Client: The target is dynein light chain from Mesangiospermae, with this sequence: MLEGKAVVGETDMLQTMQQDALHLAAKALDIFDVTESTDIARFIKKDFDRVHGPGWQCIVGMDFGSFVTHYHGCFIHFCIGNLAILLFKGLGREVVSSTGDC

The starting nanobody is: EVQLVESGGGLVQPGGSLRLSCAASGFTISSSYYIGWVRRAPGKGEELVAYILPKIEVTWYADSVKGRFTISADISKNTAYLQMNSLRVEDTAVYYCARLRHVPGYEPVPDYWGQGTLVTVSS

Computed backbone of the complex, before any changes:
Amino acid sequence: MLEGKAVVGETDMLQTMQQDALHLAAKALDIFDVTESTDIARFIKKDFDRVHGPGWQCIVGMDFGSFVTHYHGCFIHFCIGNLAILLFKGLGREVVSSTGDC
Amino acid sequence: EVQLVESGGGLVQPGGSLRLSCAASGFTISSSYYIGWVRRAPGKGEELVAYILPKIEVTWYADSVKGRFTISADISKNTAYLQMNSLRVEDTAVYYCARLRHVPGYEPVPDYWGQGTLVTVSS
Repeated sequence: MLEGKAVVGETDMLQTMQQDALHLAAKALDIFDVTESTDIARFIKKDFDRVHGPGWQCIVGMDFGSFVTHYHGCFIHFCIGNLAILLFKGLGREVVSSTGDC
Repeated sequence: EVQLVESGGGLVQPGGSLRLSCAASGFTISSSYYIGWVRRAPGKGEELVAYILPKIEVTWYADSVKGRFTISADISKNTAYLQMNSLRVEDTAVYYCARLRHVPGYEPVPDYWGQGTLVTVSS
């Protein structure tokens, strides 16, 4: 079970939405091991879609670069220990893909 | 059964410091609950002072105490702490430890309370 200090990086979310994301990530880490990054991403994305409306995208990993287009107020990048989480609402229709090991 | 037991309150002069403790039992503070303090002064409503999500060490503070108070948790002792520095007369209140549940889109809501500990700041 991974435990570690959460550090919020870049975000344009309102504080209550940031808190939602952080709490949800903590819940995911009670359920999944840190190596189950696709399962963590799916868990966070699905719940954000349910609570905040569809269109959320989530990427989870130890080290990655990103450059994304998102709606205003719908972006957060944060870390829990070494685990990085990117959550944003982008321009897309509901086509959901998962990545396996590469 | 969930129990929260506060300690560390007392009388202190303005500018002084106190450290409150909240010992939890009946649940583990490393869960998905928040733990924090709510204070109640005479003639005033309740104020959510600070809370922490211990598992990932995420903290929140009321603007009135930001920079002066520090909340922390020791998961191994199942205990949360509120370090109160640079105390002011307006910090005088009964401080209640609370367990709080997450509510999407809103501040967390207390579901269990301690007995309260009185903090008096006066010269």

Consultant: All structures and binding effects here are computed, and none has been tested experimentally.

Client: The first step puts isoleucine in place of Lys55 and arginine in place of His102, numbering the binder sequentially. Lys55, in CDR2, touches target Met1 and Leu29 and forms a salt bridge with Asp30. His102, in CDR3, touches target Gln19 and His23 and hydrogen-bonds to Asp20. I'm curious whether the target ends up bound more firmly.

Consultant: No, far less firmly by prediction, so the starting design stays. No reliable binding arrangement emerges. Losing the bonds to the target's aspartates could explain it, though neither substitution can be singled out.

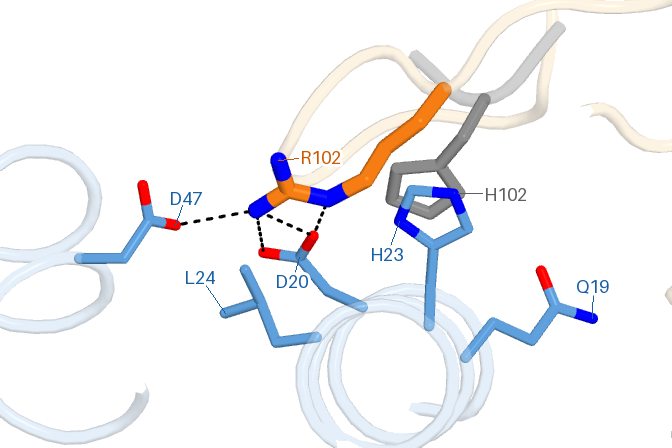
Arginine in place of His102 is shown near target Gln19, Asp20 and His23, with the old side chain gray, the new one orange and target residues blue. Each close-up shows one of several predicted models, with close polar atoms joined by dashes; only those that persist from model to model count as bonds in the text.

Client: Tell me if tyrosine in place of Val58, with asparagine in place of Gly105, compromises binding. Val58, in CDR2, rests against target Ala6 and Leu22, and the backbone of Gly105, in CDR3, hydrogen-bonds to target Asp20.

Consultant: Yes, predicted binding is severely compromised, and the binder's placement becomes uncertain. One or both positions may lack room for a larger residue.

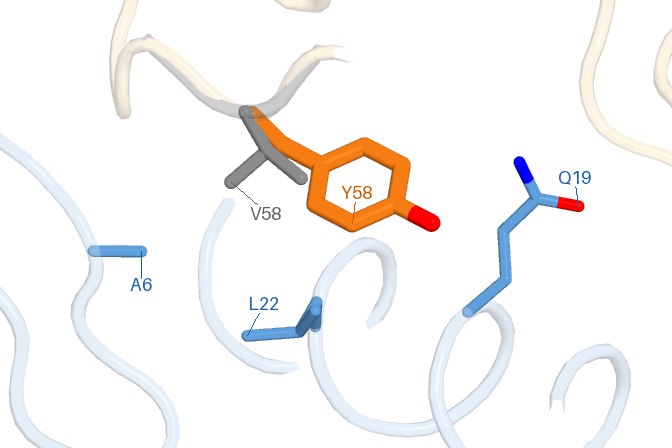
Tyrosine in place of Val58 is overlaid on the earlier complex, near target Ala6, Gln19 and Leu22.

Client: Tyr34, in CDR1, lies against target Gln19 and His23. With arginine in place of Tyr34 and leucine in place of the salt-bridging Lys55, would the binder hold on more firmly?

Consultant: No, much less firmly in the model, with no convincing fit. Leucine cannot pair with target Asp30, and arginine lacks tyrosine's aromatic ring, so either loss might matter.

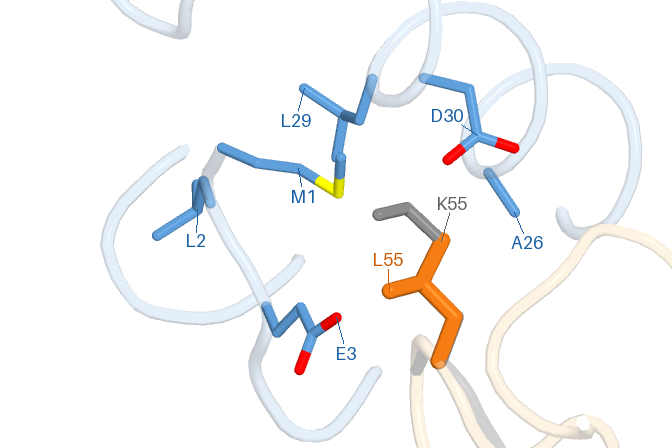
Leucine in place of Lys55 is superimposed on the earlier complex, near target Met1, Leu29 and Asp30.

Client: Would you expect tyrosine in place of Lys55 alone, replacing the partner of target Asp30, to help the binder engage?

Consultant: No, it is predicted to hinder engagement. The tyrosine touches target Met1, Leu2, Ala26 and Leu29 and hydrogen-bonds to the Leu29 backbone. Those contacts apparently don't make up for the lost salt bridge.

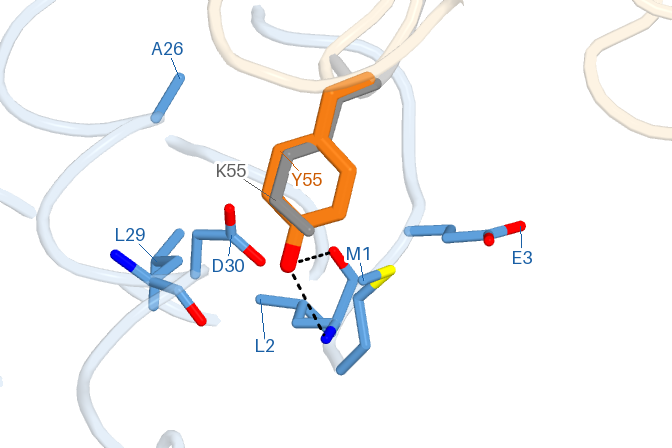
Tyrosine in place of Lys55 appears with target Met1, Leu2, Ala26, Leu29 and Asp30.

Client: I wonder whether alanine in place of Tyr34 and arginine in place of Lys55 leave the target more firmly bound. The old residues contact target Gln19 and His23, and Met1, Leu29 and Asp30, respectively.

Consultant: No, predicted binding is far weaker, and there is no dependable complex to inspect. Arginine keeps the positive charge, so that charge alone seems insufficient. Its different shape, the missing tyrosine ring or both could be responsible.

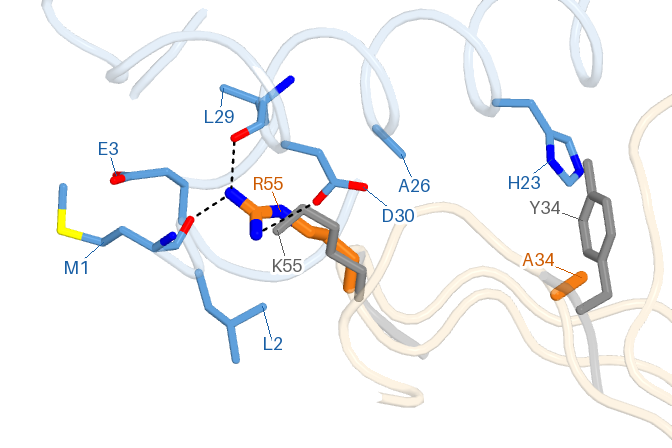
Arginine in place of Lys55 and alanine in place of Tyr34 appear with target His23, Leu29 and Asp30.

Client: Tell me if phenylalanine in place of Ile29, with tyrosine in place of Ile56, compromises binding. Ile29, in CDR1, has no lasting target contact. Ile56, in CDR2, sits against target Ala6, Leu22, Ala26 and Ile80, with a backbone-to-backbone hydrogen bond to Ala6.

Consultant: It doesn't; it strengthens predicted binding, and both substitutions carry forward. Tyr56 keeps the backbone bond, touches target Glu3, Ala26, Leu29 and Ile80, and hydrogen-bonds to Asp30. Elsewhere, binder Ser31 gains a hydrogen bond to target Asp30, and binder Trp60 reaches target Gln15. Binder Ser32 loses its backbone bond to target His23, while target Gln19 loses its contact with binder Tyr34 and its hydrogen bond with binder Tyr51.

A ring tipped with a hydroxyl plausibly suits a hydrophobic patch bordered by an acid. Binder Phe29 makes no steady contact, but its contribution can't be excluded.

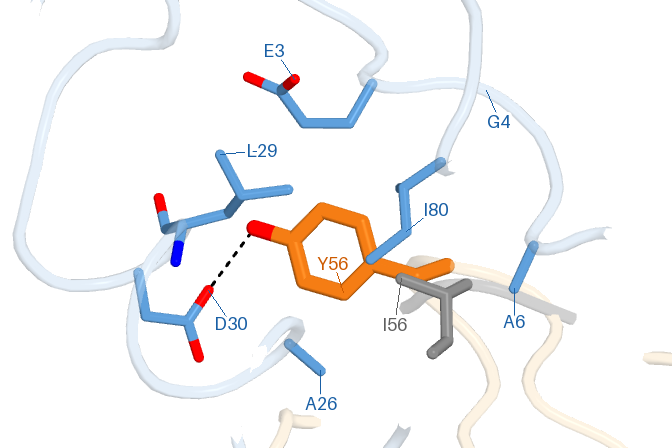
Tyrosine in place of Ile56 is shown among target Ala6, Ala26, Leu29, Asp30 and Ile80.

Client: In CDR1, Ser31 now bonds to target Asp30, while Thr28 has no stable partner on the target. With serine in place of Thr28 and threonine in place of Ser31, would the binder hold on more firmly?

Consultant: Yes, more firmly by prediction, making this the best design so far. Neither new residue touches the target consistently, and the hydrogen bond from position 31 is gone, so the contacts don't explain the gain.

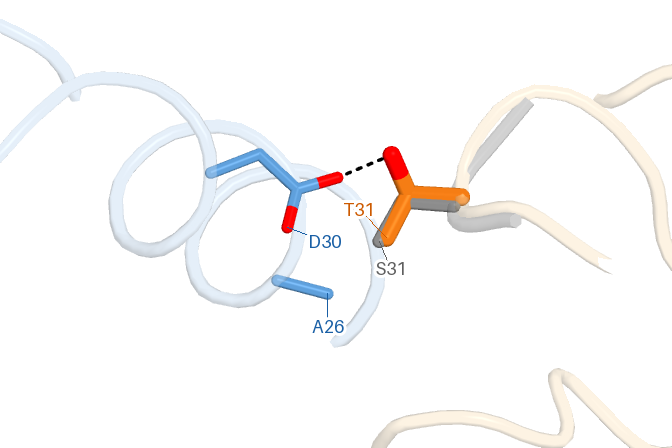
Threonine in place of Ser31 appears with target Ala26 and Asp30.

Client: Would you expect proline in place of Tyr56 and tyrosine in place of Gly105 to help? Tyr56 covers the hydrophobic patch and bonds to target Ala6 and Asp30, while Gly105 bonds to target Asp20.

Consultant: No, they are expected to hinder engagement greatly. The binder finds no well-defined position. Proline has no backbone NH to donate and could disrupt the pairing with target Ala6, while tyrosine might crowd CDR3.

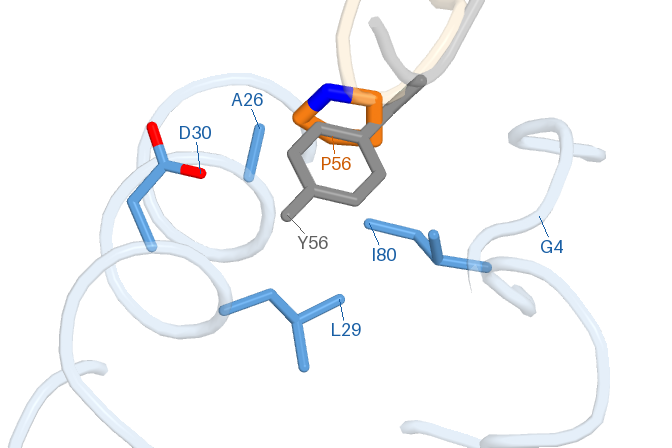
Proline in place of Tyr56 is overlaid on the earlier complex, near target Ala26, Leu29, Asp30 and Ile80.

Client: At those same contacts, I'm curious whether glycine in place of Tyr56 and asparagine in place of Gly105 give a firmer hold than the best design so far.

Consultant: No, the computed hold is far weaker, with no trustworthy arrangement. Glycine would leave the hydrophobic patch uncovered. Asparagine at 105 may contribute too, but its effect isn't isolated.

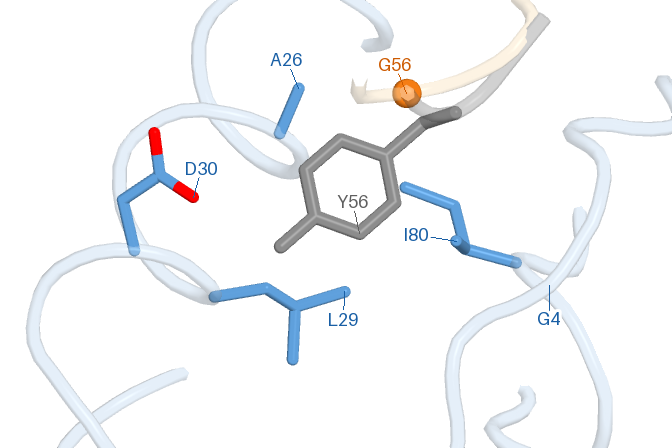
Glycine in place of Tyr56 is superimposed on the earlier complex, near target Ala26, Leu29, Asp30 and Ile80.

Client: Tell me if asparagine in place of Tyr51, with methionine in place of Val103, compromises binding. Tyr51, in CDR2, leans on target Gln19, and Val103, in CDR3, only grazes target Asp20.

Consultant: Yes, modelled binding is badly compromised. Asn51 hydrogen-bonds to target Gln19, and Met103 stays marginal, but the backbone of binder Thr59 loses a hydrogen bond to that glutamine. A small polar side chain may be a poor replacement for the ring.

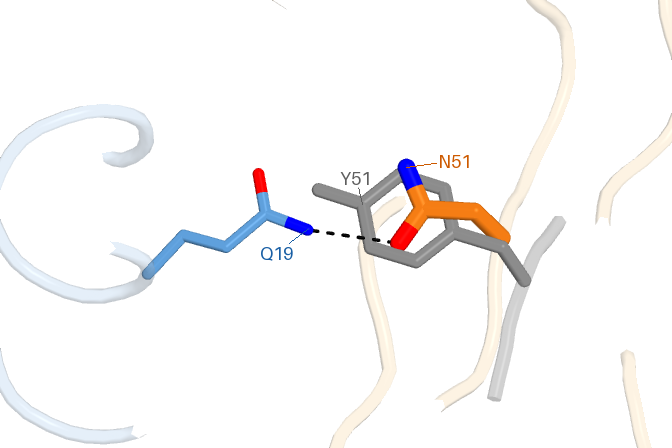
Asparagine in place of Tyr51 appears beside target Gln19.

Client: Suppose the binder has phenylalanine in place of Tyr51, next to target Gln19, and arginine in place of Glu57, which contacts target Lys5 from CDR2. Would it hold on more firmly?

Consultant: No, far less firmly, the predictions say. Phe51 still meets target Gln19, but binder Thr59 again loses its bond there, and Arg57 only brushes target Glu3, Lys5 and Ala6. The missing hydroxyl or a positive charge beside the target's lysine could be the cause.

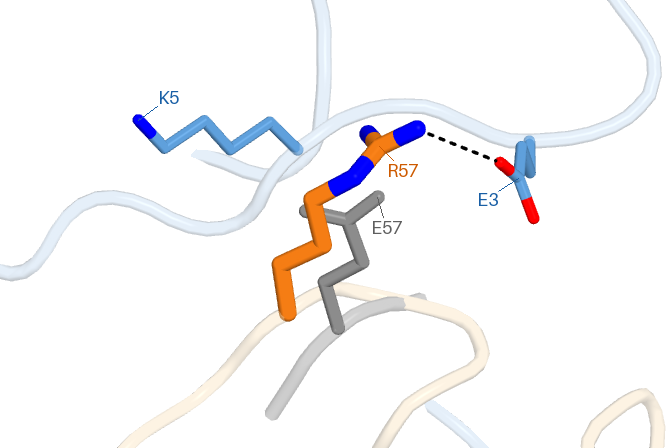
Arginine in place of Glu57 is shown with target Glu3 and Lys5.

Client: Lys55 now forms salt bridges with target Glu3 and Asp30, and His102 bonds to target Asp20 and touches His23. Would you expect serine in place of Lys55 and serine in place of His102 to help?

Consultant: No, predicted engagement falls sharply, and no clear binding mode remains. Serine is uncharged and probably too short to maintain either set of contacts.

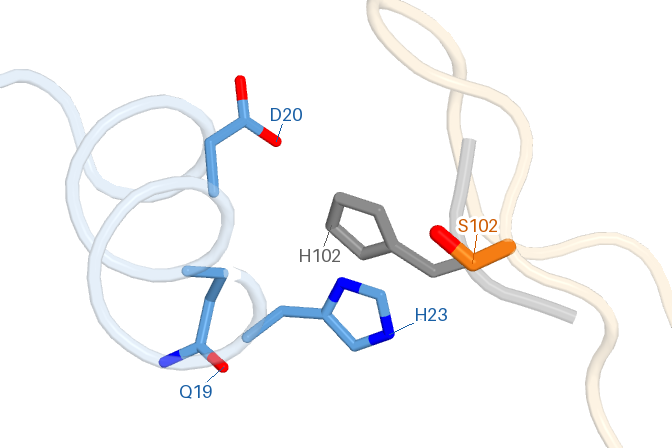
Serine in place of His102 is overlaid on the earlier complex, near target Gln19, Asp20 and His23.

Client: Thr31 has no regular target contact, and Tyr34 now only skims target His23. I'd appreciate your view on whether arginine in place of Thr31 and arginine in place of Tyr34 give firmer binding.

Consultant: No, binding is predicted to be much weaker, and the binder can't be placed reliably. Such sparse contacts explain little, though long, charged side chains might disturb CDR1.

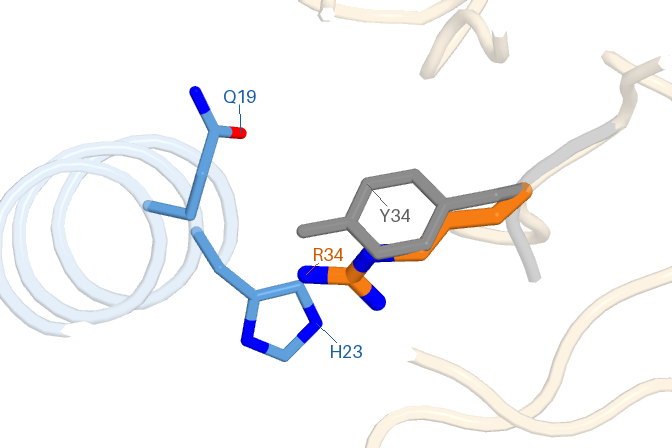
Arginine in place of Tyr34 is superimposed on the earlier complex, near target Gln19 and His23.

Client: Tell me if glutamine in place of Tyr34 alone, at that faint contact with target His23, compromises binding.

Consultant: Yes, severely, according to the model. Gln34 touches target His23 just as lightly, but binder Tyr56 loses its hydrogen bond to target Asp30. This step isolates position 34 and suggests that its tyrosine helps hold the binding loops in place.

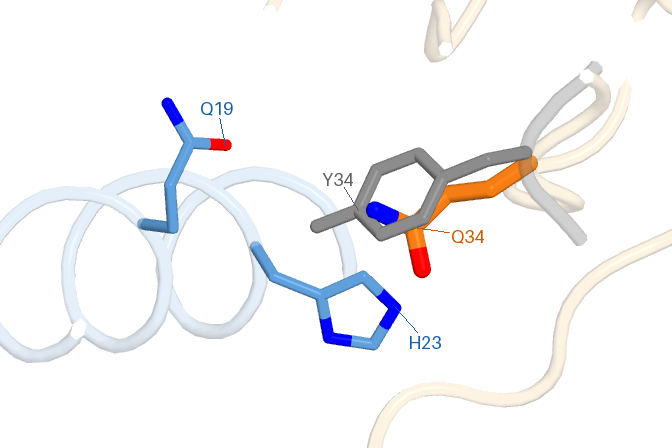
Glutamine in place of Tyr34 appears with target Gln19 and His23.

Client: Pro104, in CDR3, rests on target Val51. With leucine in place of Pro104, would the binder hold on more firmly?

Consultant: Yes, the predicted hold is firmer, and this becomes the best design so far. Leu104 keeps target Val51 and also reaches Asp20 and Leu24, while binder His102 shifts its packing from target Asp20 to Gln19. The longer, branched side chain probably covers the hydrophobic surface of these helices better.

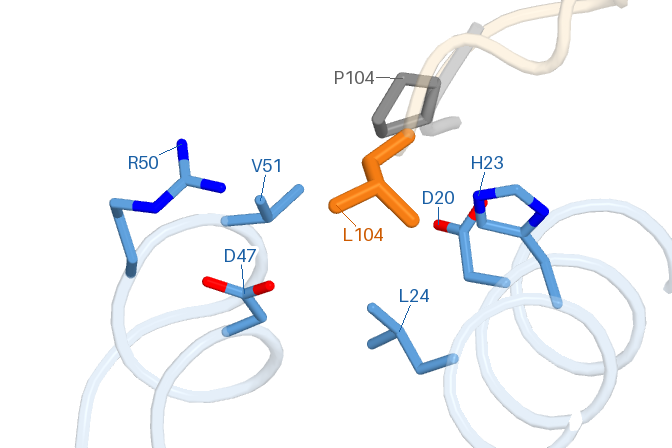
Leucine in place of Pro104 is shown among target Asp20, His23, Leu24 and Val51.

Client: Would you expect aspartate in place of Lys55 and phenylalanine in place of Tyr56 to help? Both old residues engage target Asp30, through a salt bridge and a hydrogen bond respectively.

Consultant: No, they are predicted to hinder engagement severely, leaving no credible complex. Aspartate would likely repel target Asp30, and phenylalanine lacks the hydroxyl that bonds to it.

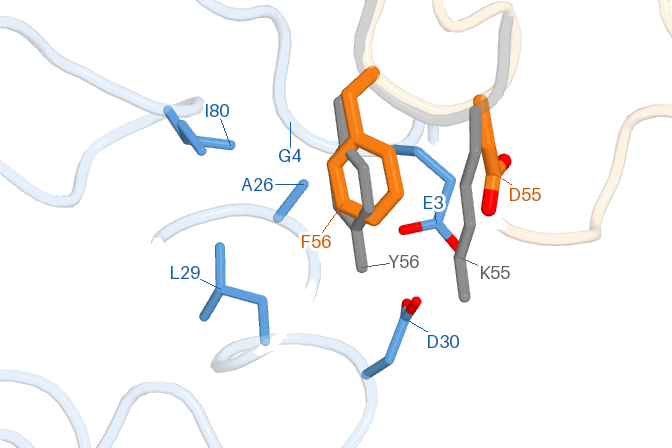
Aspartate in place of Lys55 and phenylalanine in place of Tyr56 are overlaid on the earlier complex, near target Glu3, Leu29 and Asp30.

Client: Which design is best overall?

Consultant: The one carrying Ser28, Phe29, Thr31, Tyr56 and Leu104. It is predicted to bind far better than the start, and its interface is modelled with confidence. Its sequence is: EVQLVESGGGLVQPGGSLRLSCAASGFSFSTSYYIGWVRRAPGKGEELVAYILPKYEVTWYADSVKGRFTISADISKNTAYLQMNSLRVEDTAVYYCARLRHVLGYEPVPDYWGQGTLVTVSS

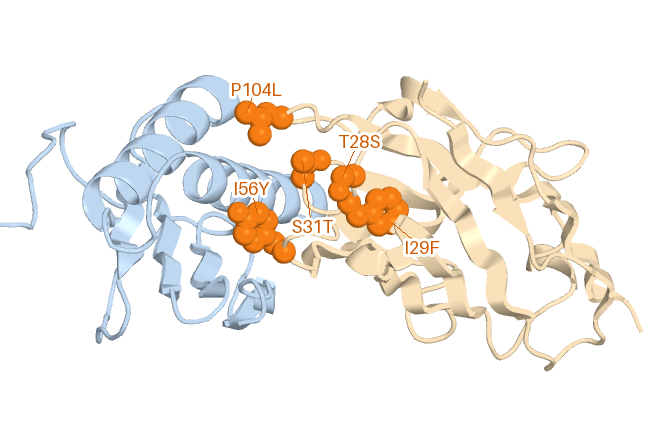
The whole final complex shows the target in pale blue and the binder in pale orange, with side chains that differ from the start as orange spheres.

Client: What does this target want from a binder?

Consultant: The predictions favor polar partners for its helical Asp20 and Asp30, with hydrophobic packing beside each. Target Asp30 takes a salt bridge from binder Lys55 and hydrogen bonds from binder Ser32 and Tyr56. That tyrosine also covers target Ala26, Leu29 and Ile80 and pairs with the Ala6 backbone. Target Asp20 takes hydrogen bonds from binder His102 and the Gly105 backbone, while a branched hydrophobic residue at 104 covers target Leu24 and Val51.

Binder Tyr34, Tyr51 and Trp60 supply aromatic rings around target Gln19 and His23, and the binder's Thr59 backbone bonds to that glutamine. The binder's compact Val58 meets target Leu22, and its acidic Glu57 pairs with target Lys5.

The clearest things to avoid are giving up the lysine at 55 or the tyrosine at 34, since a single substitution at either weakens predicted binding. The predictions also disfavor proline or glycine at 56, a positive charge at 57, bulk at 58 or 105, and replacing Tyr51 or His102, though that evidence comes only from paired substitutions.